Biochemist: The target is ribosome-recycling factor from *Leptospira biflexa*, and the binder is a nanobody, with both chains numbered sequentially from the first residue shown.
Target sequence: MVDEIIKSMQSKMDKTVDALKKDFGTIRTGKANPMMVEDVRVDYYGTLTPLNQLGKIACPEPRVILITPFEKGMLKDIEKAIFAASLGLTPNNDGSSIRINIPELTGERRKELAKVVKQKAEEKKVAIRNIRRDANDELKKHQSEMSQDEVKGHQDKIQKITDSYIAKLGDLEKEKEKEITTL
Starting binder sequence: QVQLVESGGGLVQAGGSLRLSCAASGRTFSRLSMGWFRQAPGKEREFVAAIRGEDDNTYYADSVKGRFTISRDNAKNTVYLQMNSLKPEDTAVYYCAARVPPPDSDDEDDAEDYWGQGTQVTVSS

Predicted complex (target, then binder):
């Protein structure tokens, strides 16, 4: 019963960490990432198809996305689809590949993004603390089935796990802040 | 003009295999890019697999990688889709398609798409 409580808590905390990773993945820092374009829908045989199924997407340099289609005939359709996606990205077609150069962040934009990163990390830390509280509330329902020493042991374990997840979120925050300040 | 006829569909239990064929007629087949697409009831048509006409390189939708294999027999003007480890989610009408440039043009922008009639694949639980 207690093992199920802790397992459920950890599952929810894992999902919270994954949610922060996803939020940080959407923040444009000038670092090239295949995820920026991989879901762009390209007209292939009249069928809207995700770009990552029609070509290789690589980042050969920190600010460059390189798209090599499996079929050369797709170059114009891919270019058109990137423009239509309104991502603020300018594709350059060299006849073999599509190259996208990502501009550097301004100092003002870096400041704005750092603030967003801090806010999103704090929101997820609050969520972790709420999950801990819910786990302790559930533990309390079984309090009469355990000694005081057993209850305390479980609460300490819950707190230790909570602290490790707060640290994980803090590490993700620091990594993203560094990315913003160095690119 | 190009005509495409699919065959090989049917009912199969989950975990089973089917091989679809797409016979082409009307033009030399060896330089045409060919693809398989599918449409399940109530869903949009989606890409499944393709084989590049120039060099027979193949590429696949993420949902079928490792389970489906596209191949070509130029002597028979036929493209195949070998479907292994079938799942109920693979249930759909499967269509063969070809992108065919006009006879007197090297411009890929002039190419037209030709479609087969479709063949039903049903995968039971």
């Amino acid at each position: 019963m207690v093992d199920e409580i802790i397992k459920s808590m950890q599952s929810k905390m894992d999902k919270t960490v994954d949610a922060l990773k996803k939020d940080f993945g959407t923040i444009r820092t000038g670092k090239a990432n295949p995820m920026m374009v991989e879901d762009v829908r390209v007209d292939y045989y009249g069928t809207l198809t995700p770009l990552n199924q029609l070509g290789k997407i690589a980042c050969p340099e920190p600010r460059v996305i390189l798209i090599t289609p499996f079929e050369k005939g797709m170059l114009k359709d891919i270019e058109k689809a990137i423009f239509a996606a309104s991502l603020g990205l300018t594709p350059n077609n060299d006849g073999s590949s599509i190259r996208i150069n990502i501009p550097e962040l301004t100092g003002e934009r870096r400041k704005e993004l750092a603030k967003v990163v801090k806010q999103k990390a704090e929101e997820k830390k609050v969520a972790i603390r709420n999950i801990r509280r819910d786990a302790n509330d559930e533990l309390k329902k079984h309090q009469s089935e355990m000694s005081q020493d057993e209850v305390k042991g479980h609460q300490d374990k819950i707190q230790k796990i909570t602290d490790s997840y707060i640290a994980k979120l803090g590490d993700l925050e620091k990594e993203k802040e560094k990315e913003i300040t160095t690119l | 003009q190009v005509q495409l006829v699919e065959s090989g569909g049917g009912l199969v239990q989950a975990g089973g295999s089917l091989r679809l064929s797409c016979a082409a007629s009307g033009r030399t087949f060896s330089r045409l890019s060919m693809g398989w697409f599918r449409q399940a009831p109530g869903k949009e048509r989606e890409f499944v697999a393709a084989i590049r006409g120039e060099d027979d390189n193949t590429y696949y939708a993420d949902s079928v990688k490792g389970r489906f294999t596209i191949s070509r027999d130029n002597a028979k003007n036929t493209v195949y889709l070998q479907m292994n480890s079938l799942k109920p989610e693979d249930t759909a009408v499967y269509y063969c398609a070809a992108r065919v440039p006009p006879p007197d043009s090297d411009d890929e922008d002039d190419a037209e798409d030709y479609w087969g009639q479709g063949t039903q694949v049903t995968v039971s639980s």
Every structure and outcome here is computed, not measured; each effect comes from comparing a structure prediction model's interface scores. The first mutation is D113R, in CDR3 of the starting design. Does it strengthen the binding of the binder to the target?

Structural biologist: D113 rests against Y45 of the target. No, binding is predicted to get weaker, so the starting design remains the best design so far. The model can't place R113 reliably. Perhaps a long, positively charged side chain suits this spot less well than a short acidic one.

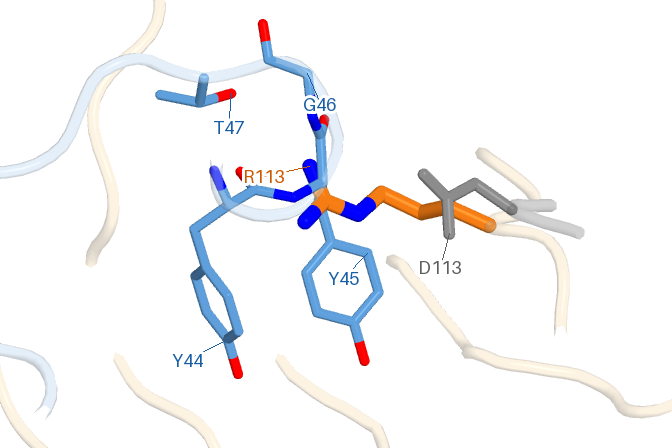
Close-up of D113R, with the old side chain in gray, the new one in orange and target residues Y44, Y45, G46 and T47 in blue. Each close-up shows one of several predicted models, with close polar atoms joined by dashes; the description keeps to bonds found in a majority of the models.

Biochemist: Next is R99Y, also in CDR3 of the starting design. Is this variant predicted to bind the target more strongly?

Structural biologist: R99 lies against target Y45. No, it appears to bind more weakly in the model, and the mutation is dropped. Y99 has no dependable position. Tyrosine brings an aromatic ring but lacks arginine's charge, which may matter here.

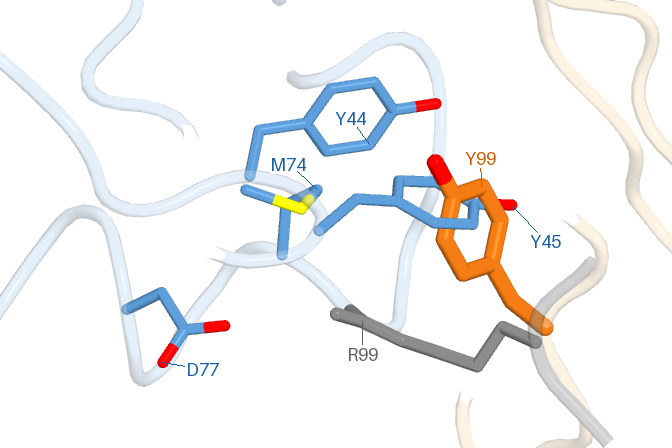
Close-up of R99Y, with target residues Y44, Y45, M74 and D77.

Biochemist: Staying with CDR3, tell me what D109E does to affinity for the target.

Structural biologist: D109 forms a salt bridge with target K76 and also rests against it. The predicted affinity is about unchanged, so the starting design stays in place. E109 keeps both contacts with K76, and the side chain of binder R45 gains a hydrogen bond to the backbone of target G46. Glutamate has the same negative charge as aspartate, which probably explains the small effect.

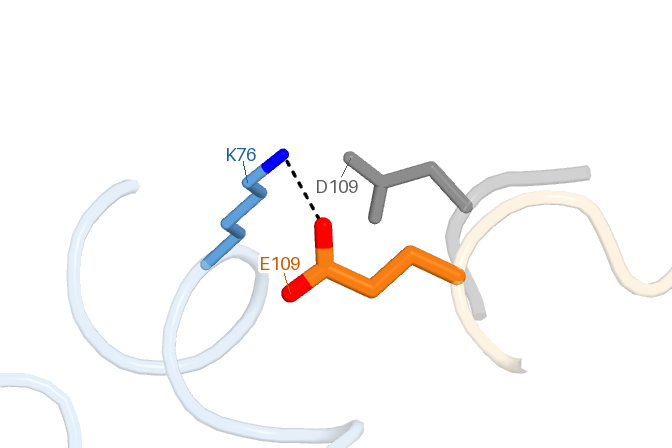
Close-up of D109E, with target residue K76.

Biochemist: Now two mutations together: Y59F in CDR2 and D113L in CDR3. Categorise the pair: affinity-enhancing, affinity-reducing, or affinity-neutral.

Structural biologist: Y59 hydrogen-bonds to target Y44 and E71 and lies against Y44, F70 and E71, while D113 touches target Y45. Affinity-reducing, by prediction, so neither is kept. Neither new side chain is placed with confidence. Phenylalanine has no hydroxyl and can't replace the hydrogen bonds of Y59, a plausible part of the loss, but the pair doesn't show how much each mutation contributes.

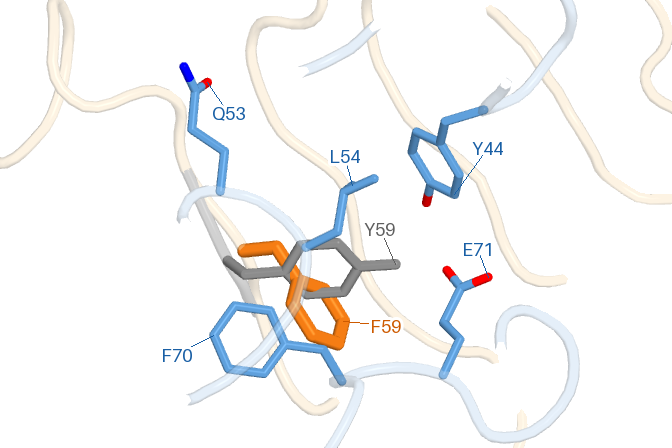
Close-up of Y59F, with target residues Y44, Q53, L54, F70 and E71.

Biochemist: The next design pairs A50I in CDR2 with D113R in CDR3. Does it represent an improvement in binding to the target?

Structural biologist: A50 only grazes target Y44, and D113 sits against Y45. No, the model predicts a regression, and the starting design still leads. Neither I50 nor R113 settles into a trustworthy position. D113R was also unfavorable alone, so it may account for much of this; the effect of A50I can't be separated.

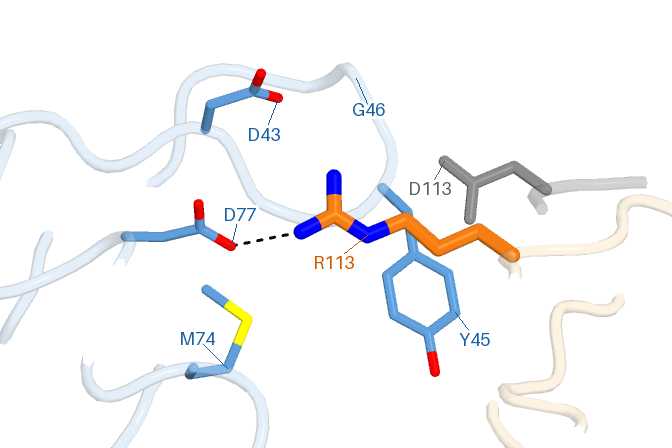
Close-up of D113R, with target residues D43, Y45, G46, M74 and D77.

Biochemist: Take A97W, a CDR3 mutation in the starting design. Does it strengthen the binding of the binder to the target?

Structural biologist: A97 is a small residue nestled against target Y45. No, binding is predicted to weaken, and alanine stays. The model gives no reliable placement for W97. Tryptophan is far larger, so crowding is the likely trouble.

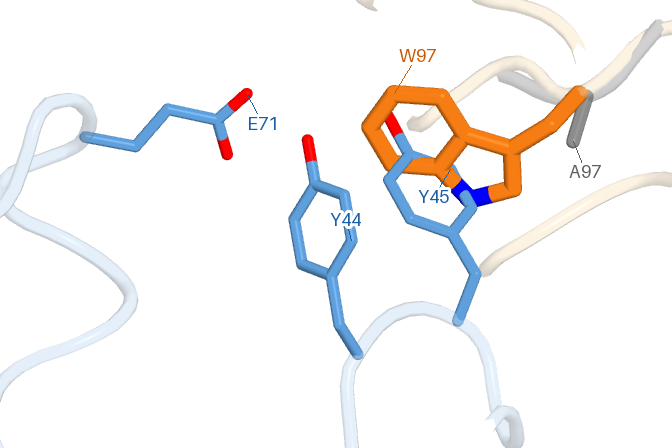
Close-up of A97W, with target residues Y44, Y45 and E71.

Biochemist: In CDR2 of the same starting design, N57Y replaces a residue with no lasting contact to the target. Is this variant predicted to bind the target more strongly?

Structural biologist: Yes, it appears to bind much more strongly in the model, and N57Y is carried forward as the best design so far. Y57 now lies against target F70, and binder D62 comes to rest on target Q53. The likely gain is a large aromatic surface meeting another aromatic residue.

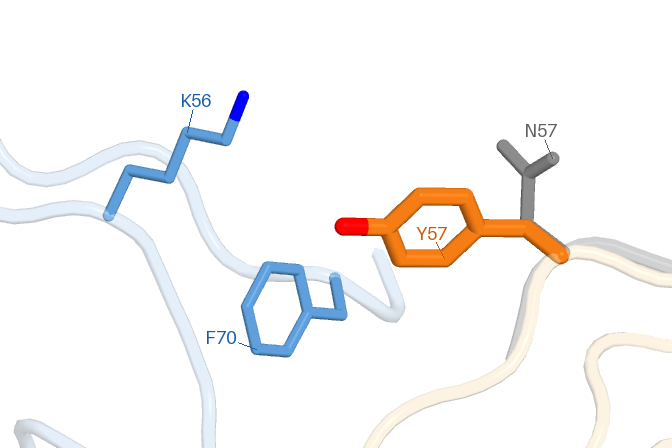
Close-up of N57Y, with target residues K56 and F70.

Biochemist: With Y57 now in place, tell me what Y57I does to affinity for the target.

Structural biologist: Y57 is the residue lying against target F70. The mutation lowers predicted affinity by a large margin, so Y57 is retained. I57 keeps no lasting contact with the target. Isoleucine is hydrophobic but smaller and not aromatic, and it seems unable to do the ring's job.

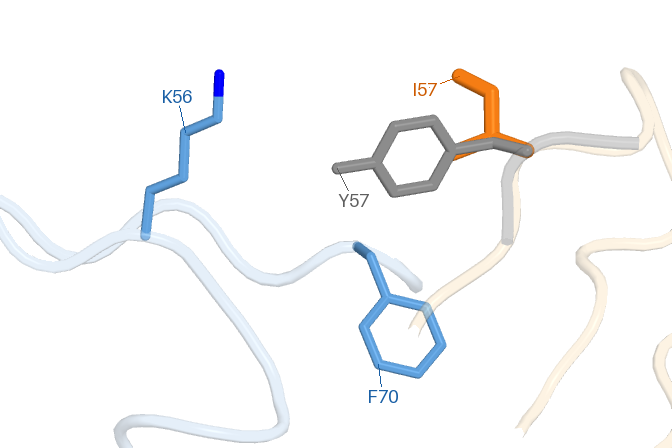
Close-up of Y57I, with target residues K56 and F70.

Biochemist: Two CDR3 mutations come next, A98M and D113L, on the design carrying Y57. Categorise them together: affinity-enhancing, affinity-reducing, or affinity-neutral.

Structural biologist: A98 makes only marginal contact with target Y45, and D113 rests on that same tyrosine. Affinity-reducing, by prediction, so both are dropped. M98 gains nothing beyond the marginal contact, and L113 still rests on Y45. What disappears is a hydrogen bond from the side chain of binder R45 to the backbone of target Y45. That loss may contribute, but the pair leaves its cause open.

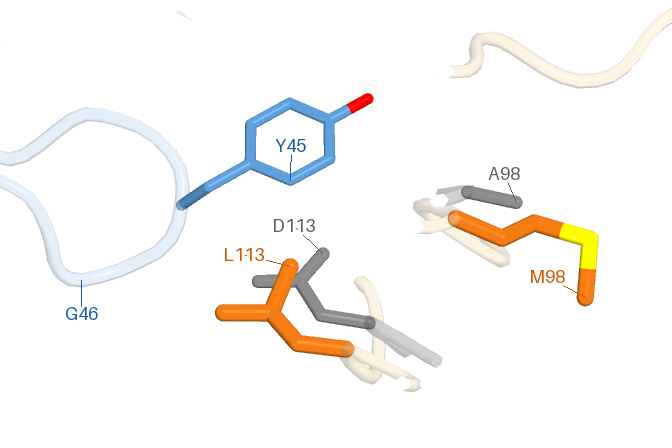
Close-up of D113L and A98M, with target residues Y45 and G46.

Biochemist: The next pair is I51V in CDR2 and R99A in CDR3. Does this variant represent an improvement in binding to the target?

Structural biologist: I51 has no lasting target contact, whereas R99 lies against target Y45. No, it is predicted to be a large regression, and the design with Y57 still leads. Neither new residue is confidently placed. R99 is the likelier source, since alanine, like the tyrosine tried earlier, lacks arginine's long, charged side chain. The share due to I51V is unknown.

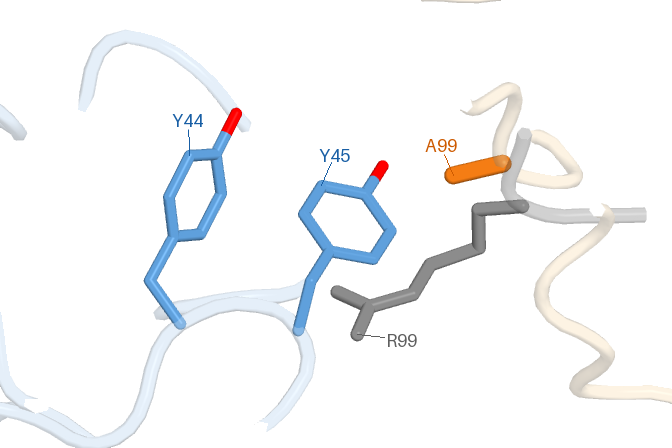
Close-up of R99A, with target residues Y44 and Y45.

Biochemist: Position 51 returns with I51L, alongside D109K in CDR3. Does the pair strengthen the binding of the binder to the target?

Structural biologist: I51 has no lasting target contact, while D109 forms the salt bridge with target K76. No, predicted binding stays about the same, and neither mutation is carried forward. L51 still touches nothing consistently, and K109 loses the salt bridge, as expected when two positive charges face each other. The contacts don't explain why this costs so little.

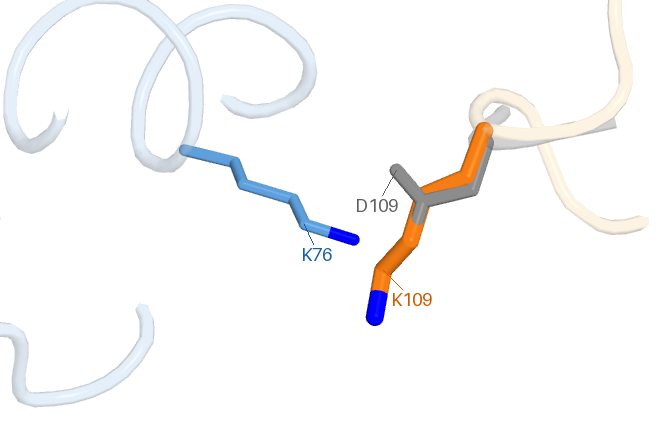
Close-up of D109K, with target residue K76.

Biochemist: Now S33Y in CDR1 joins Y59H in CDR2. Is this variant predicted to bind the target more strongly?

Structural biologist: S33 forms a hydrogen bond to target Y45 through its own backbone. Y59 hydrogen-bonds to target Y44 and E71 and also lies against F70. No, it appears to bind far more weakly in the model, and both original residues stay. Neither replacement has a dependable position. Both sites offer contacts that could be lost, and the result doesn't divide the blame.

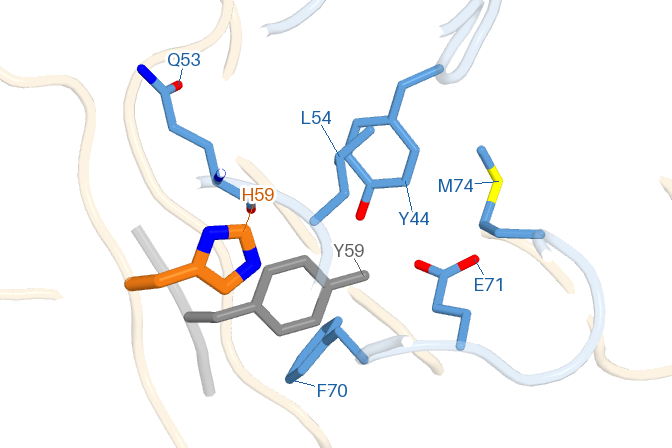
Close-up of Y59H, with target residues Y44, Q53, L54, F70, E71 and M74.

Biochemist: Back in CDR3, tell me what A97L and D109N together do to affinity for the target.

Structural biologist: A97 sits against target Y45, and D109 forms the salt bridge with target K76. Together they lower predicted affinity by a large margin, so the best design so far is unchanged. Neither L97 nor N109 is placed reliably. Leucine is bulkier than alanine, and asparagine has no charge to offer K76. The first may weigh more, because A97W was unfavorable alone and D109K was tolerated in its pair, but that is only an inference.

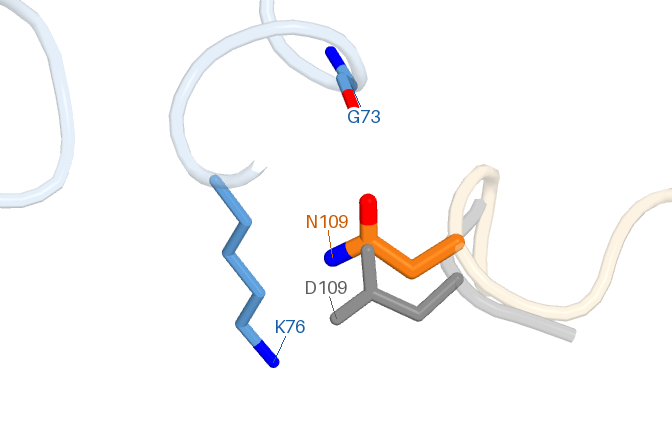
Close-up of D109N, with target residues G73 and K76.

Biochemist: The following pair is R31I in CDR1 and P101A in CDR3, still on the design with Y57. Neither original residue has a lasting target contact. Categorise them: affinity-enhancing, affinity-reducing, or affinity-neutral.

Structural biologist: Affinity-enhancing, by prediction, so both join N57Y in the best design so far. I31 and A101 don't touch the target consistently either. The changes are elsewhere: the S33 side chain gains a hydrogen bond to target Y45, the R99 backbone gains another to Y45, and D109 now also rests against K76. Meanwhile R52 and Y59 lose their packing against E71. The contacts don't show how the two mutations cause this, or which one matters.

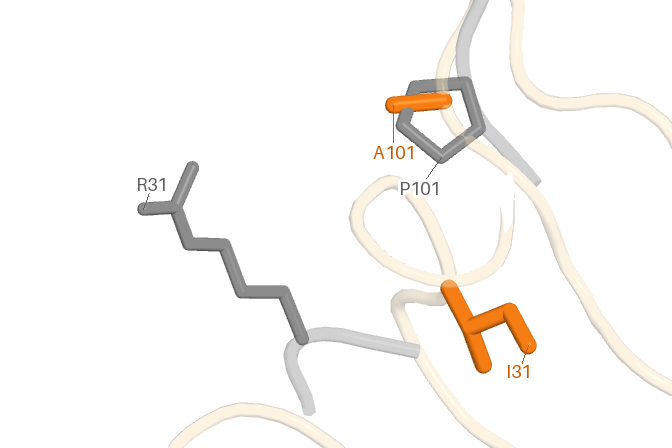
Close-up of R31I and P101A, with no target residue close enough to be drawn.

Biochemist: On that updated design, A97F and A98L change two neighbors in CDR3. Does the variant represent an improvement in binding to the target?

Structural biologist: A97 rests on target Y45, and A98 makes slight contact with it. No, the model predicts a large regression, and both alanines stay. Neither F97 nor L98 has a trustworthy position. Added bulk beside Y45 is the likely problem, in keeping with the other large residues tried at 97, though A98L may share in it.

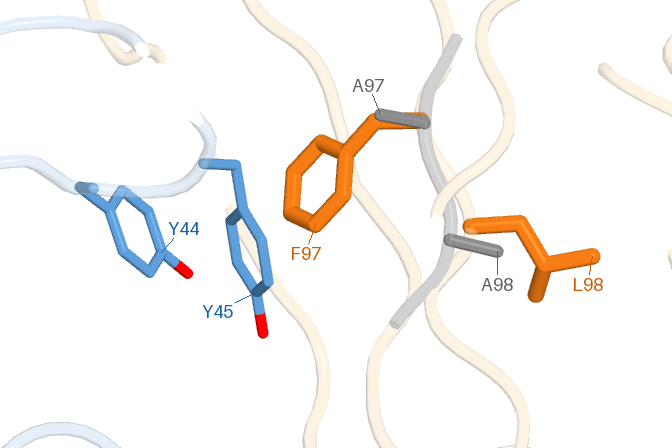
Close-up of A97F and A98L, with target residues Y44 and Y45.

Biochemist: Next is S33L alone, in CDR1. Does it strengthen the binding of the binder to the target?

Structural biologist: In the best design so far, S33 hydrogen-bonds to target Y45 through its backbone, and to Y45 and E71 through its side chain. No, binding is predicted to become much weaker, so serine stays. L33 can't be placed with confidence. Leucine is larger and has no hydroxyl, so it can't make the side-chain hydrogen bonds.

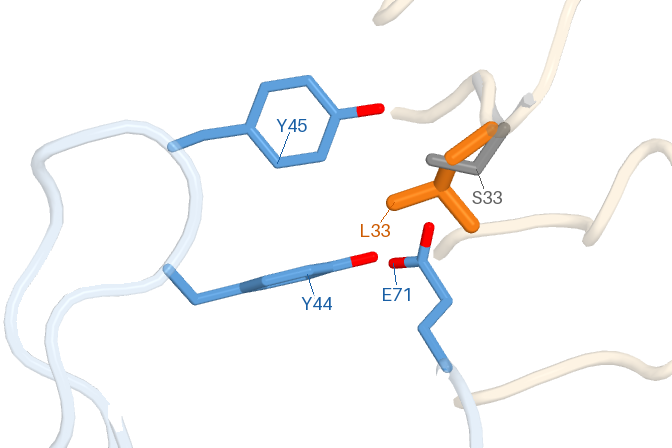
Close-up of S33L, with target residues Y44, Y45 and E71.

Biochemist: The last mutation is Y57F, in CDR2. Is this variant predicted to bind the target more strongly?

Structural biologist: Y57 lies against target F70. No, it appears comparable in the model, and Y57 is kept. F57 rests on F70 in the same way. The shared aromatic ring seems to matter here, and the hydroxyl seems to add little.

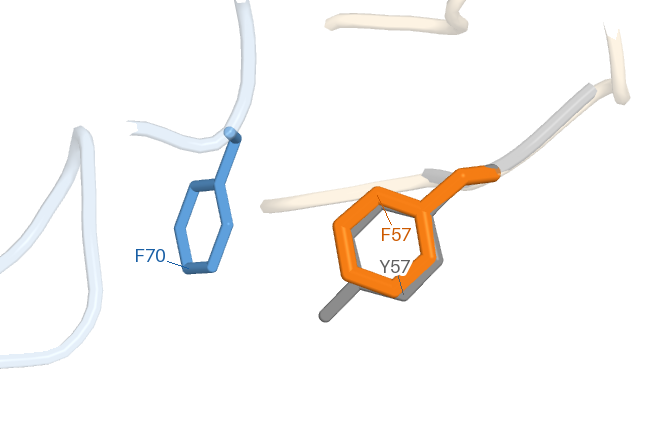
Close-up of Y57F, with target residue F70.

Biochemist: Which design finishes as the best, and what does this target want from a binder?

Structural biologist: The best is the one carrying N57Y, R31I and P101A, predicted to bind far more strongly than the starting design.
Final binder sequence: QVQLVESGGGLVQAGGSLRLSCAASGRTFSILSMGWFRQAPGKEREFVAAIRGEDDYTYYADSVKGRFTISRDNAKNTVYLQMNSLKPEDTAVYYCAARVAPPDSDDEDDAEDYWGQGTQVTVSS

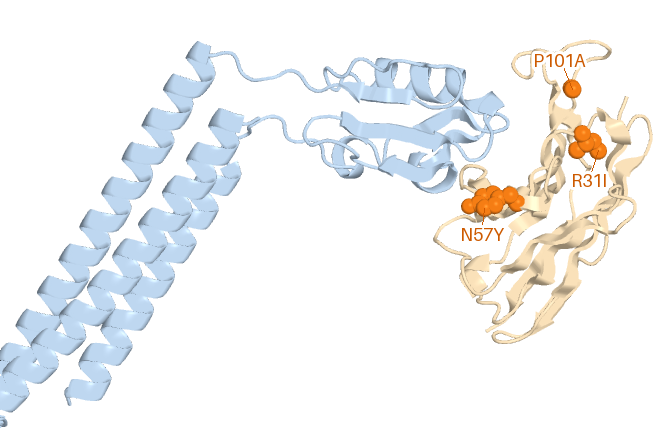
The whole final complex, with the target in pale blue, the binder in pale orange and the side chains that differ from the start as orange spheres.

Biochemist: And the lessons, position by position?

Structural biologist: The predictions favor an aromatic residue at 57 to meet target F70: tyrosine and phenylalanine do about equally well, while isoleucine does much worse. Around target Y45, they favor keeping S33 small and able to hydrogen-bond, A97 small, and R99 as arginine. Every bulky residue tried at 97 accompanies a loss, and tryptophan does so alone.

They also favor keeping Y59, which reaches target Y44, F70 and E71, and D113, which rests on Y45. Both replacements at 59 came with partners, so that lesson is less certain; at 113, arginine is unfavorable even alone. Opposite target K76, an acid at 109 is a sound choice, but the salt bridge may not be essential, since lysine was tolerated alongside I51L.

Binder residues F37, R45, F47 and W115 also contact the target in the final model, but none was varied, so their importance is untested. The gain from R31I and P101A belongs to the pair, and it shows that residues without direct contact can still matter. What to avoid, on these predictions, is bulk at 97, loss of the aromatic ring at 57, and loss of the hydrogen-bonding serine at 33. Whether any of these designs really binds remains unknown.